# Swapping side chains on a minibinder for aspartate 1-decarboxylase

The target was bacterial aspartate 1-decarboxylase: MQKQMLGGKIHRVTVTEACIDYPGSITIDKKLMDAADILPHEKVLIANLNNGSRIESYAIPGPAGSGVICLNGGAAKHGKAGDIIIILTFVVLTAAEAKRHKPKVVYVDAENRVVRRGK

The starting design was a 93-residue minibinder: GDAERRARKRAIRRLYRAQIRRLKRRHRHLRRDSRRWKRELRRAIRKAGGGGEAEALKQQLRWLRQFMKQSNRSHKQAVRDARREMREALRAQ

Predicted starting complex, target first:
């Protein structure tokens, strides 16, 4: 029996750009992706705390350390610069794996930099 | 009076000019980080030599180039929008 479990979570990041003319995706600072164990092209769920929208997209790495969070293409219709979002990934694990699994949760400051002791 | 209206106009200019300075600083920082990361990607591509790892890194470089092209355009529009909003706010005084 397999379970879908939270893999990674980037909590309450600020959207820095929205680019309608770019193919649908979300560009994420590579340091944030690494901290949350999110790979290029990995499927992500995006929850927008400002407008309540929830969409699926895929992650593309942006300049490491830049704090960039860019909603591209269709995703740009579901948010704008300044919005606060949560980025989630899910993994499929056996029940045994799930019992010892710990998700990678990343908290950030106002510049989208990783805060190690955040909630 | 005229003194109060002039003071409100100065406050509006100060607000929007600060916003424009923040937009420009953020974009300069993003461009600097992008140039650094491009160099790192090119070095990693040379070290990988070929094969799947090198191709994945080349794809990241293509994404970076395309992203910065769009980001530069979006930045210019954001500055234009801020200036337009300032003019409208000043006109309303």
């Amino acid at each position: 029996m397999q379970k879908q479990m939270l893999g990674g979570k980037i909590h309450r990041v600020t959207v820095t750009e929205a680019c309608i003319d770019y193919p649908g995706s979300i560009t994420i600072d590579k340091k944030l992706m690494d901290a949350a164990d999110i790979l290029p092209h990995e499927k992500v769920l995006i929850a927008n705390l400002n407008n309540g929208s929830r969409i699926e997209s895929y992650a593309i790495p942006g300049p490491a350390g830049s704090g960039v969070i860019c909603l591209n293409g269709g995703a740009a219709k579901h948010g704008k610069a300044g919005d606060i979002i949560i980025i989630l990934t899910f993994v499929v694990l056996t029940a045994a794996e799930a019992k010892r699994h710990k998700p990678k949760v990343v908290y950030v400051d106002a510049e989208n930099r990783v805060v190690r002791r955040g909630k | 009076g005229d003194a109060e209206r002039r003071a409100r106009k100065r406050a509006i200019r100060r607000l929007y000019r600060a916003q424009i300075r923040r937009l420009k600083r953020r974009h300069r920082h993003l461009r600097r980080d992008s140039r650094r990361w491009k160099r790192e990607l090119r070095r990693a591509i040379r070290k990988a030599g070929g094969g799947g790892e090198a191709e994945a890194l080349k794809q990241q470089l293509r994404w970076l180039r395309q992203f910065m092209k769009q980001s530069n355009r979006s930045h210019k529009q954001a500055v234009r929008d801020a200036r337009r909003e300032m003019r409208e706010a000043l006109r309303a005084q």

The site combined target strand residues, including E17, T27 and C70, with loops carrying Y22 and the stretch from P63 to V68. The binder's first helix set L30 and W37 against target P63. Its second helix brought in W63 and F67, along with S71, which hydrogen-bonded to target E17.

All structures and outcomes here were computed, and none was measured in an experiment. Each round tested one swap against the parent, meaning the best design so far.

## Round 1: F67Y

F67Y, on the second helix, gave a poorer predicted binder. The phenylalanine had nestled among target E17, T27, P63, V68 and C70, whereas the tyrosine variant could not be placed reliably. Tyrosine adds only a hydroxyl, so this patch may have lacked the room or the hydrogen-bond partner for one.

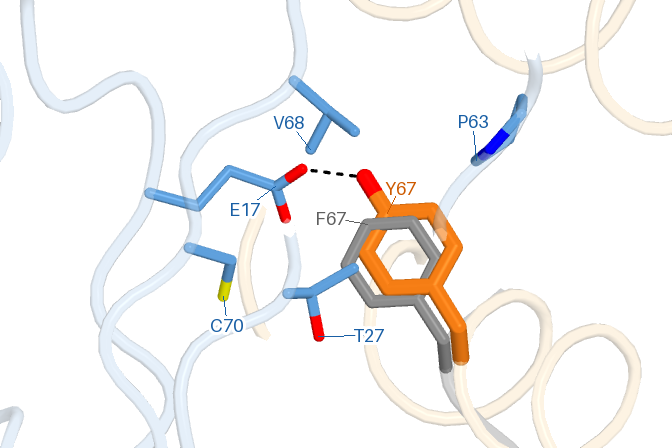
F67Y beside target E17, T27, P63, V68 and C70, with the old side chain gray, the new one orange and target residues blue. These views use one predicted model apiece and draw its polar contacts as dashes; the discussion ignores those that don't recur across predictions.

## Round 2: W63N

W63N, one turn earlier on that helix, was predicted to be damaging. The tryptophan had rested against target P40, H41, I60 and P61, and with asparagine the binding mode became uncertain. Lost packing was one possible cause, though a single substitution could not show that the ring was needed.

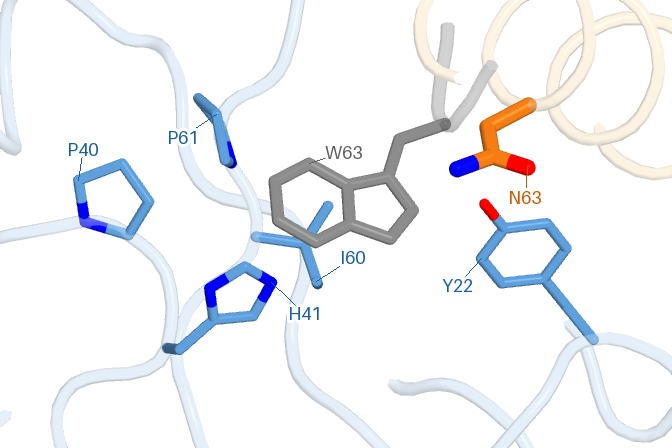
W63N with target Y22, P40, H41, I60 and P61.

## Round 3: D33A

On the first helix, D33A was predicted to be advantageous, and it became the parent. Aspartate and alanine both touched target S66. Alanine favors helices and spares the cost of partly burying a charge, either of which may have helped.

Other contacts shifted too. Binder L30 reached target V68 and binder F67 reached target Y22, while binder Q60, W63 and Q66 lost their packing against target P61, P40 and Y22, respectively.

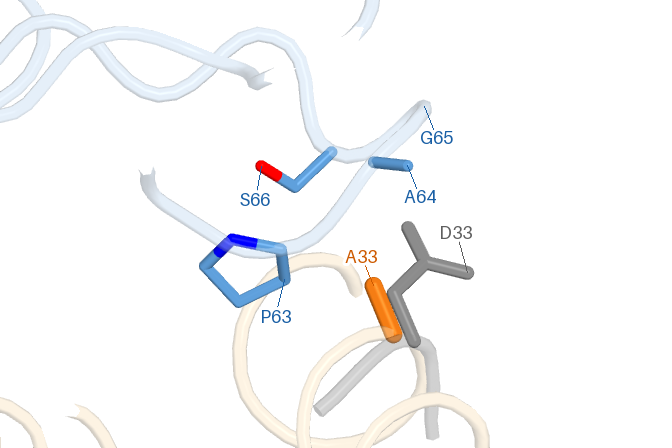
D33A next to target P63, A64, G65 and S66.

## Round 4: R43Q

R43Q was predicted to be tolerated, with no real change, so the parent stayed. Neither side chain at this first-helix position made lasting contact with the target, which probably explains why removing the charge mattered so little.

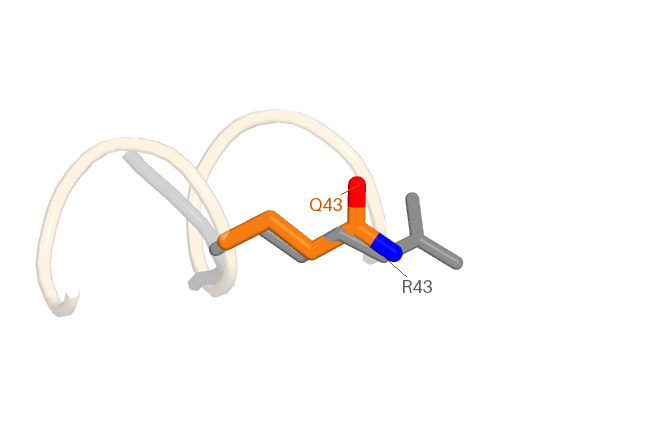
R43Q, with no target residue near enough to draw.

## Round 5: L30Y

Predicted binding was much weaker with L30Y. The leucine had reached from the first helix to target P63 and V68, a natural match of nonpolar surfaces. No dependable arrangement emerged for the variant, perhaps because a long, rigid ring with a polar tip could not fit the same space.

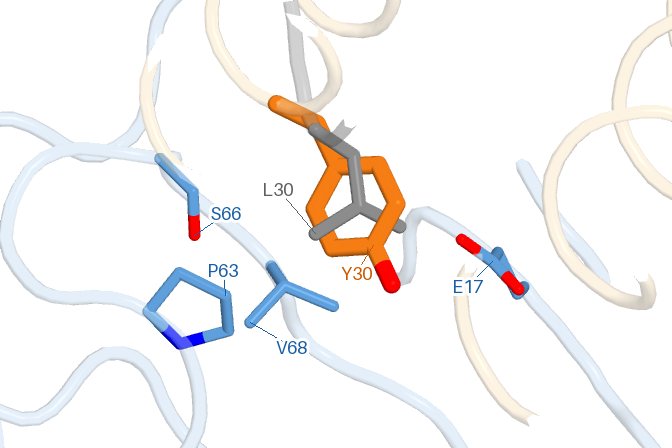
L30Y near target E17, P63, S66 and V68.

## Round 6: L30G

L30G was expected to hurt badly. It removed the side chain that had met target P63 and V68, and left the binder's position in doubt. Glycine also tends to destabilize helices, which may have compounded the loss of packing.

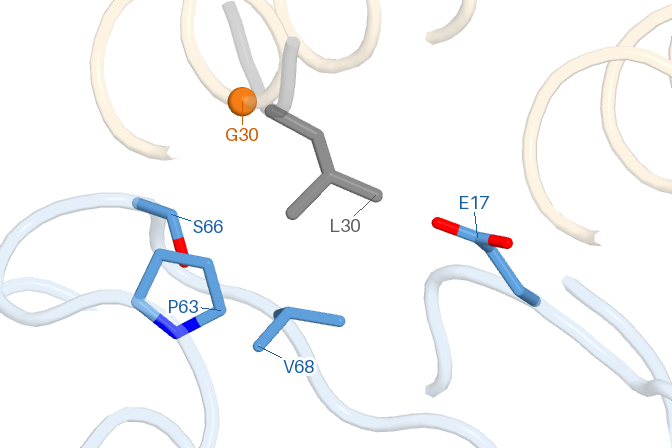
L30G with target E17, P63, S66 and V68 around it.

## Round 7: F67V

F67V made a far poorer predicted binder. In this parent, the ring lay against target Y22, T27, V68 and C70, but the valine variant had no trustworthy placement. Valine is hydrophobic but short, and less comfortable in a helix, suggesting that nonpolar character alone was not enough.

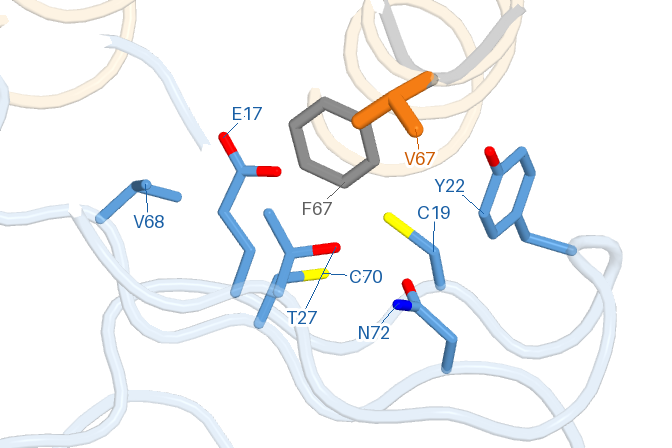
F67V overlaid on the parent's pose, with target E17, C19, Y22, T27, V68, C70 and N72.

## Round 8: L30N

The L30N swap was predicted to be severely damaging. Where leucine had fitted against target P63 and V68, asparagine only grazed target E17, S66 and V68. Binder F67 also lost target Y22 and T27, although binder Q66 regained that tyrosine. Asparagine is close to leucine in size, so its polarity was the likelier problem.

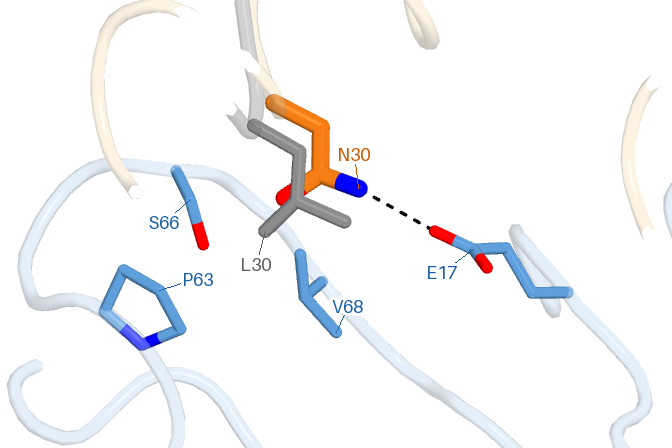
L30N alongside target E17, P63, S66 and V68.

## Round 9: H27Y

With H27Y on the first helix, predicted binding was weaker. Histidine had hydrogen-bonded to target E17, while tyrosine held no consistent contact. Binder W63 and Q66 picked up packing against target Y22, but this apparently did not make up for the lost bond to the carboxylate.

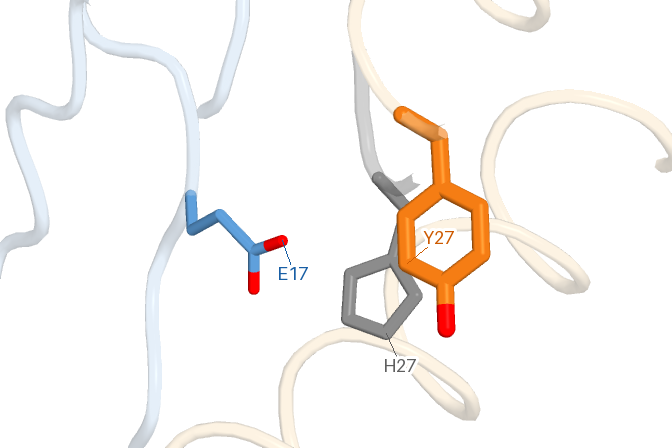
H27Y and target E17.

## Round 10: F67H

F67H was expected to hurt a great deal. Phenylalanine's fit against target Y22, T27, V68 and C70 gave way to a complex too uncertain to interpret. Histidine is aromatic too, but its smaller, more polar ring was probably a poor match for this largely nonpolar patch.

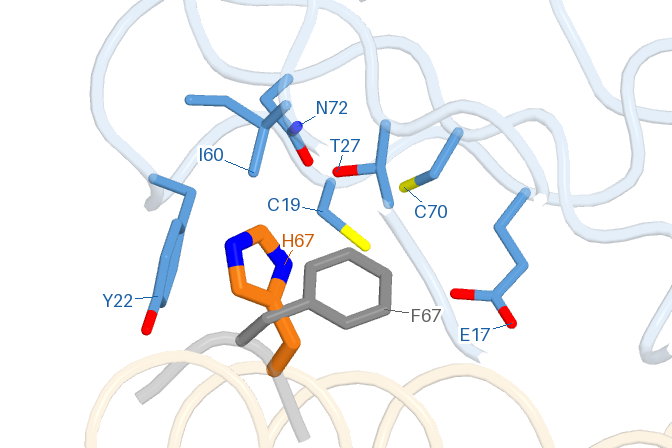
F67H among target E17, C19, Y22, T27, I60, C70 and N72.

## Round 11: Q66V

Q66V left predicted binding about the same and was not kept. Glutamine had only brushed target Y22 from the second helix, whereas valine packed against it. The closer contact brought no evident benefit, perhaps because valine's lower helix preference offset it.

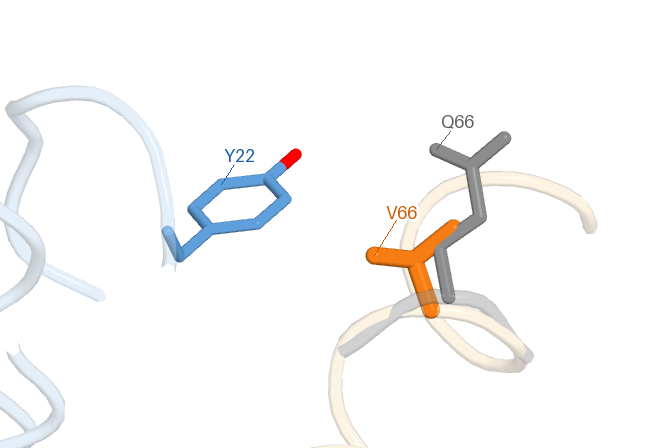
Q66V beside target Y22.

## Round 12: S71K

S71K, on the second helix, produced a poorer predicted binder. Serine's hydrogen bond to target E17 was replaced by packing and a salt bridge with the same glutamate. Binder S34 and Q60 gained target P63 and P61, respectively, but binder L30 lost target V68. Fitting the long lysine may have nudged the binder aside, at a cost the charge pair could not repay.

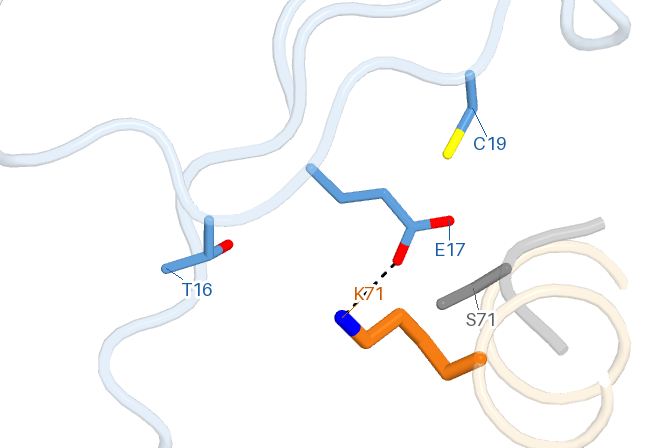
S71K with target T16, E17 and C19.

## Round 13: W63D

W63D was expected to help, and it joined D33A in the parent. By this stage the tryptophan packed only against target H41. Aspartate just skimmed target Y22, and binder Q66 settled against that same ring.

These contacts did not explain the gain, particularly since the similarly sized asparagine had been predicted to hurt. The negative charge may have mattered, or the different parent, since the asparagine had replaced a more extensively engaged tryptophan.

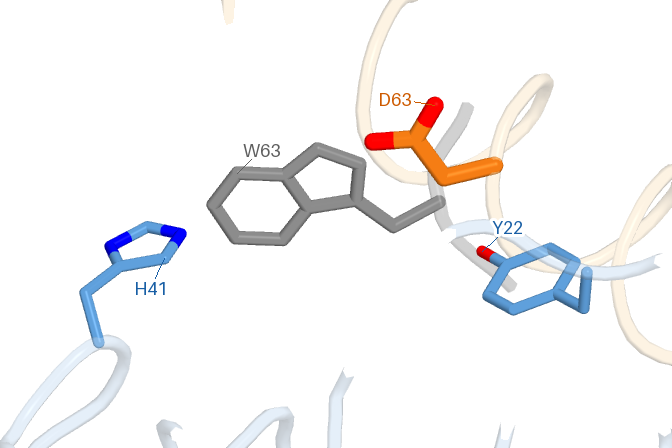
W63D near target Y22 and H41.

## Round 14: S74I

Farther along the second helix, S74I was predicted to be damaging. Both side chains touched target C19. Binder Q70 gained that cysteine and binder F67 traded target Y22 for V68, while binder H27 lost its hydrogen bond to target E17. The bulkier isoleucine may have shifted the interface enough to disturb more useful contacts.

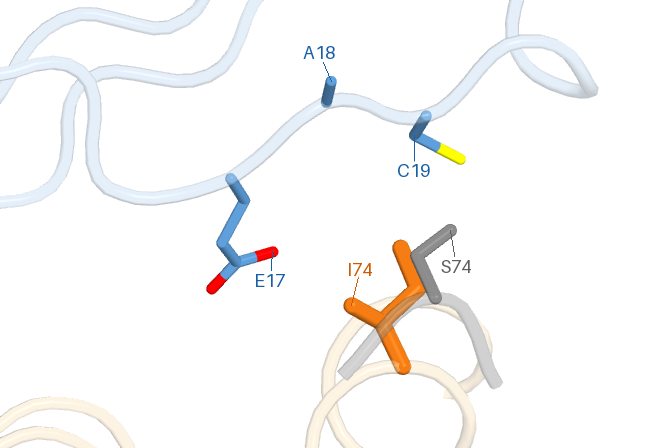
S74I next to target E17, A18 and C19.

## Round 15: H29R

Predicted binding was stronger with H29R, and this first-helix swap was carried forward. Histidine had made only glancing contact with target S66. Arginine lay against that serine and hydrogen-bonded to the backbone of target G65, S66 and E111. Its reach and hydrogen-bond donors suit backbone carbonyls, which seemingly outweighed the nearby positive charge of target R113.

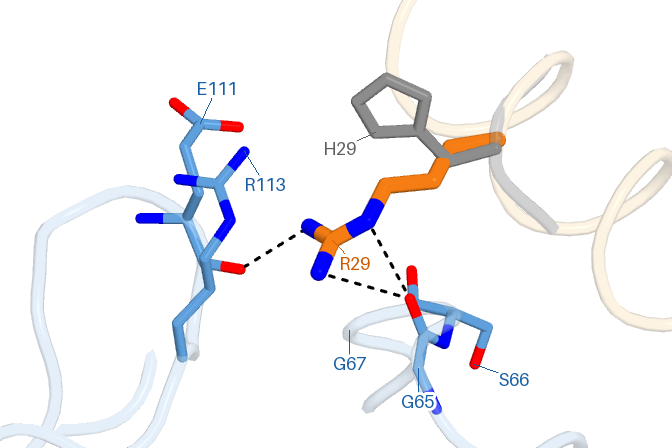
H29R with target G65, S66, G67, E111 and R113.

## Round 16: F67G

F67G yielded a much poorer predicted binder. The ring had sat against target Y22, T27 and C70, and glycine kept only a faint contact with the tyrosine. Binder H27 lost its bond to target E17, and binder L64 and Q66 came away from target P63 and Y22, respectively. Such widespread losses suggested that the ring helped seat both helices.

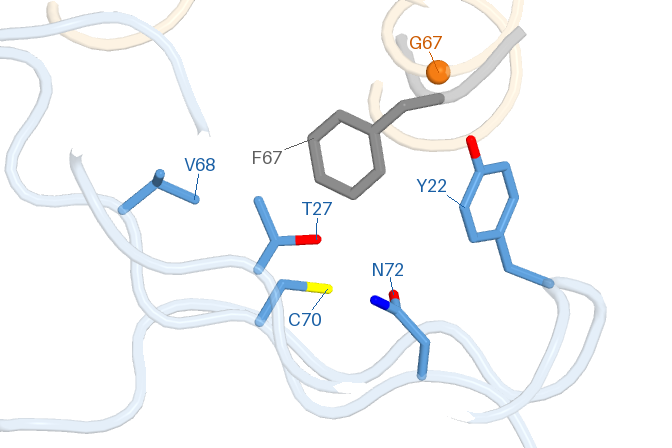
F67G among target Y22, T27, V68, C70 and N72.

## The final design: H29R/D33A/W63D

The best design carried H29R/D33A/W63D and was a far better predicted binder than the start, with a confidently modelled interface.

Its sequence was: GDAERRARKRAIRRLYRAQIRRLKRRHRRLRRASRRWKRELRRAIRKAGGGGEAEALKQQLRDLRQFMKQSNRSHKQAVRDARREMREALRAQ

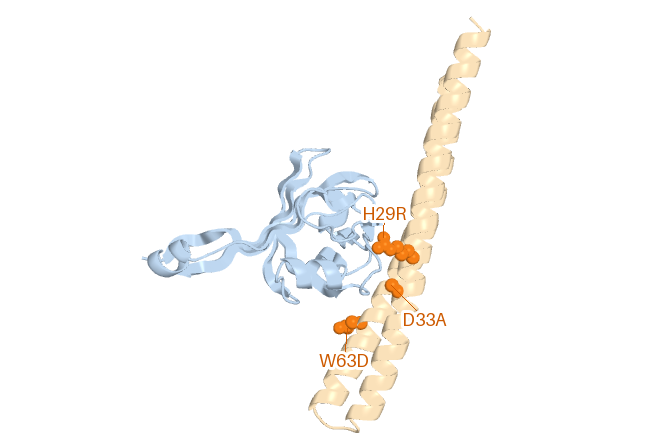
The whole final complex, with the target pale blue, the binder pale orange and the H29R/D33A/W63D side chains as orange spheres.

## What this target wants from a binder

The predictions favored a closely fitted nonpolar center, with binder F67 against target Y22, T27 and C70, and binder L30 against target P63 and V68. Every replacement tried at either position, whether larger, smaller or more polar, was expected to hurt. Binder W37 and L64 also covered target P63, but were never varied.

Around that center, the predictions favored well-placed hydrogen bonds: binder H27 and S71 to target E17, and a long arginine at binder position 29 to the target's loop backbone. They preferred alanine to aspartate at binder position 33 and, for unclear reasons, aspartate to tryptophan at 63. Binder positions 43 and 66 tolerated the swaps tried.

The changes to avoid were replacing binder F67 or L30, giving up the hydrogen bond from binder H27, and putting bulky side chains at binder positions 71 and 74. At those two serines, new contacts came with losses elsewhere, and predicted binding was weaker.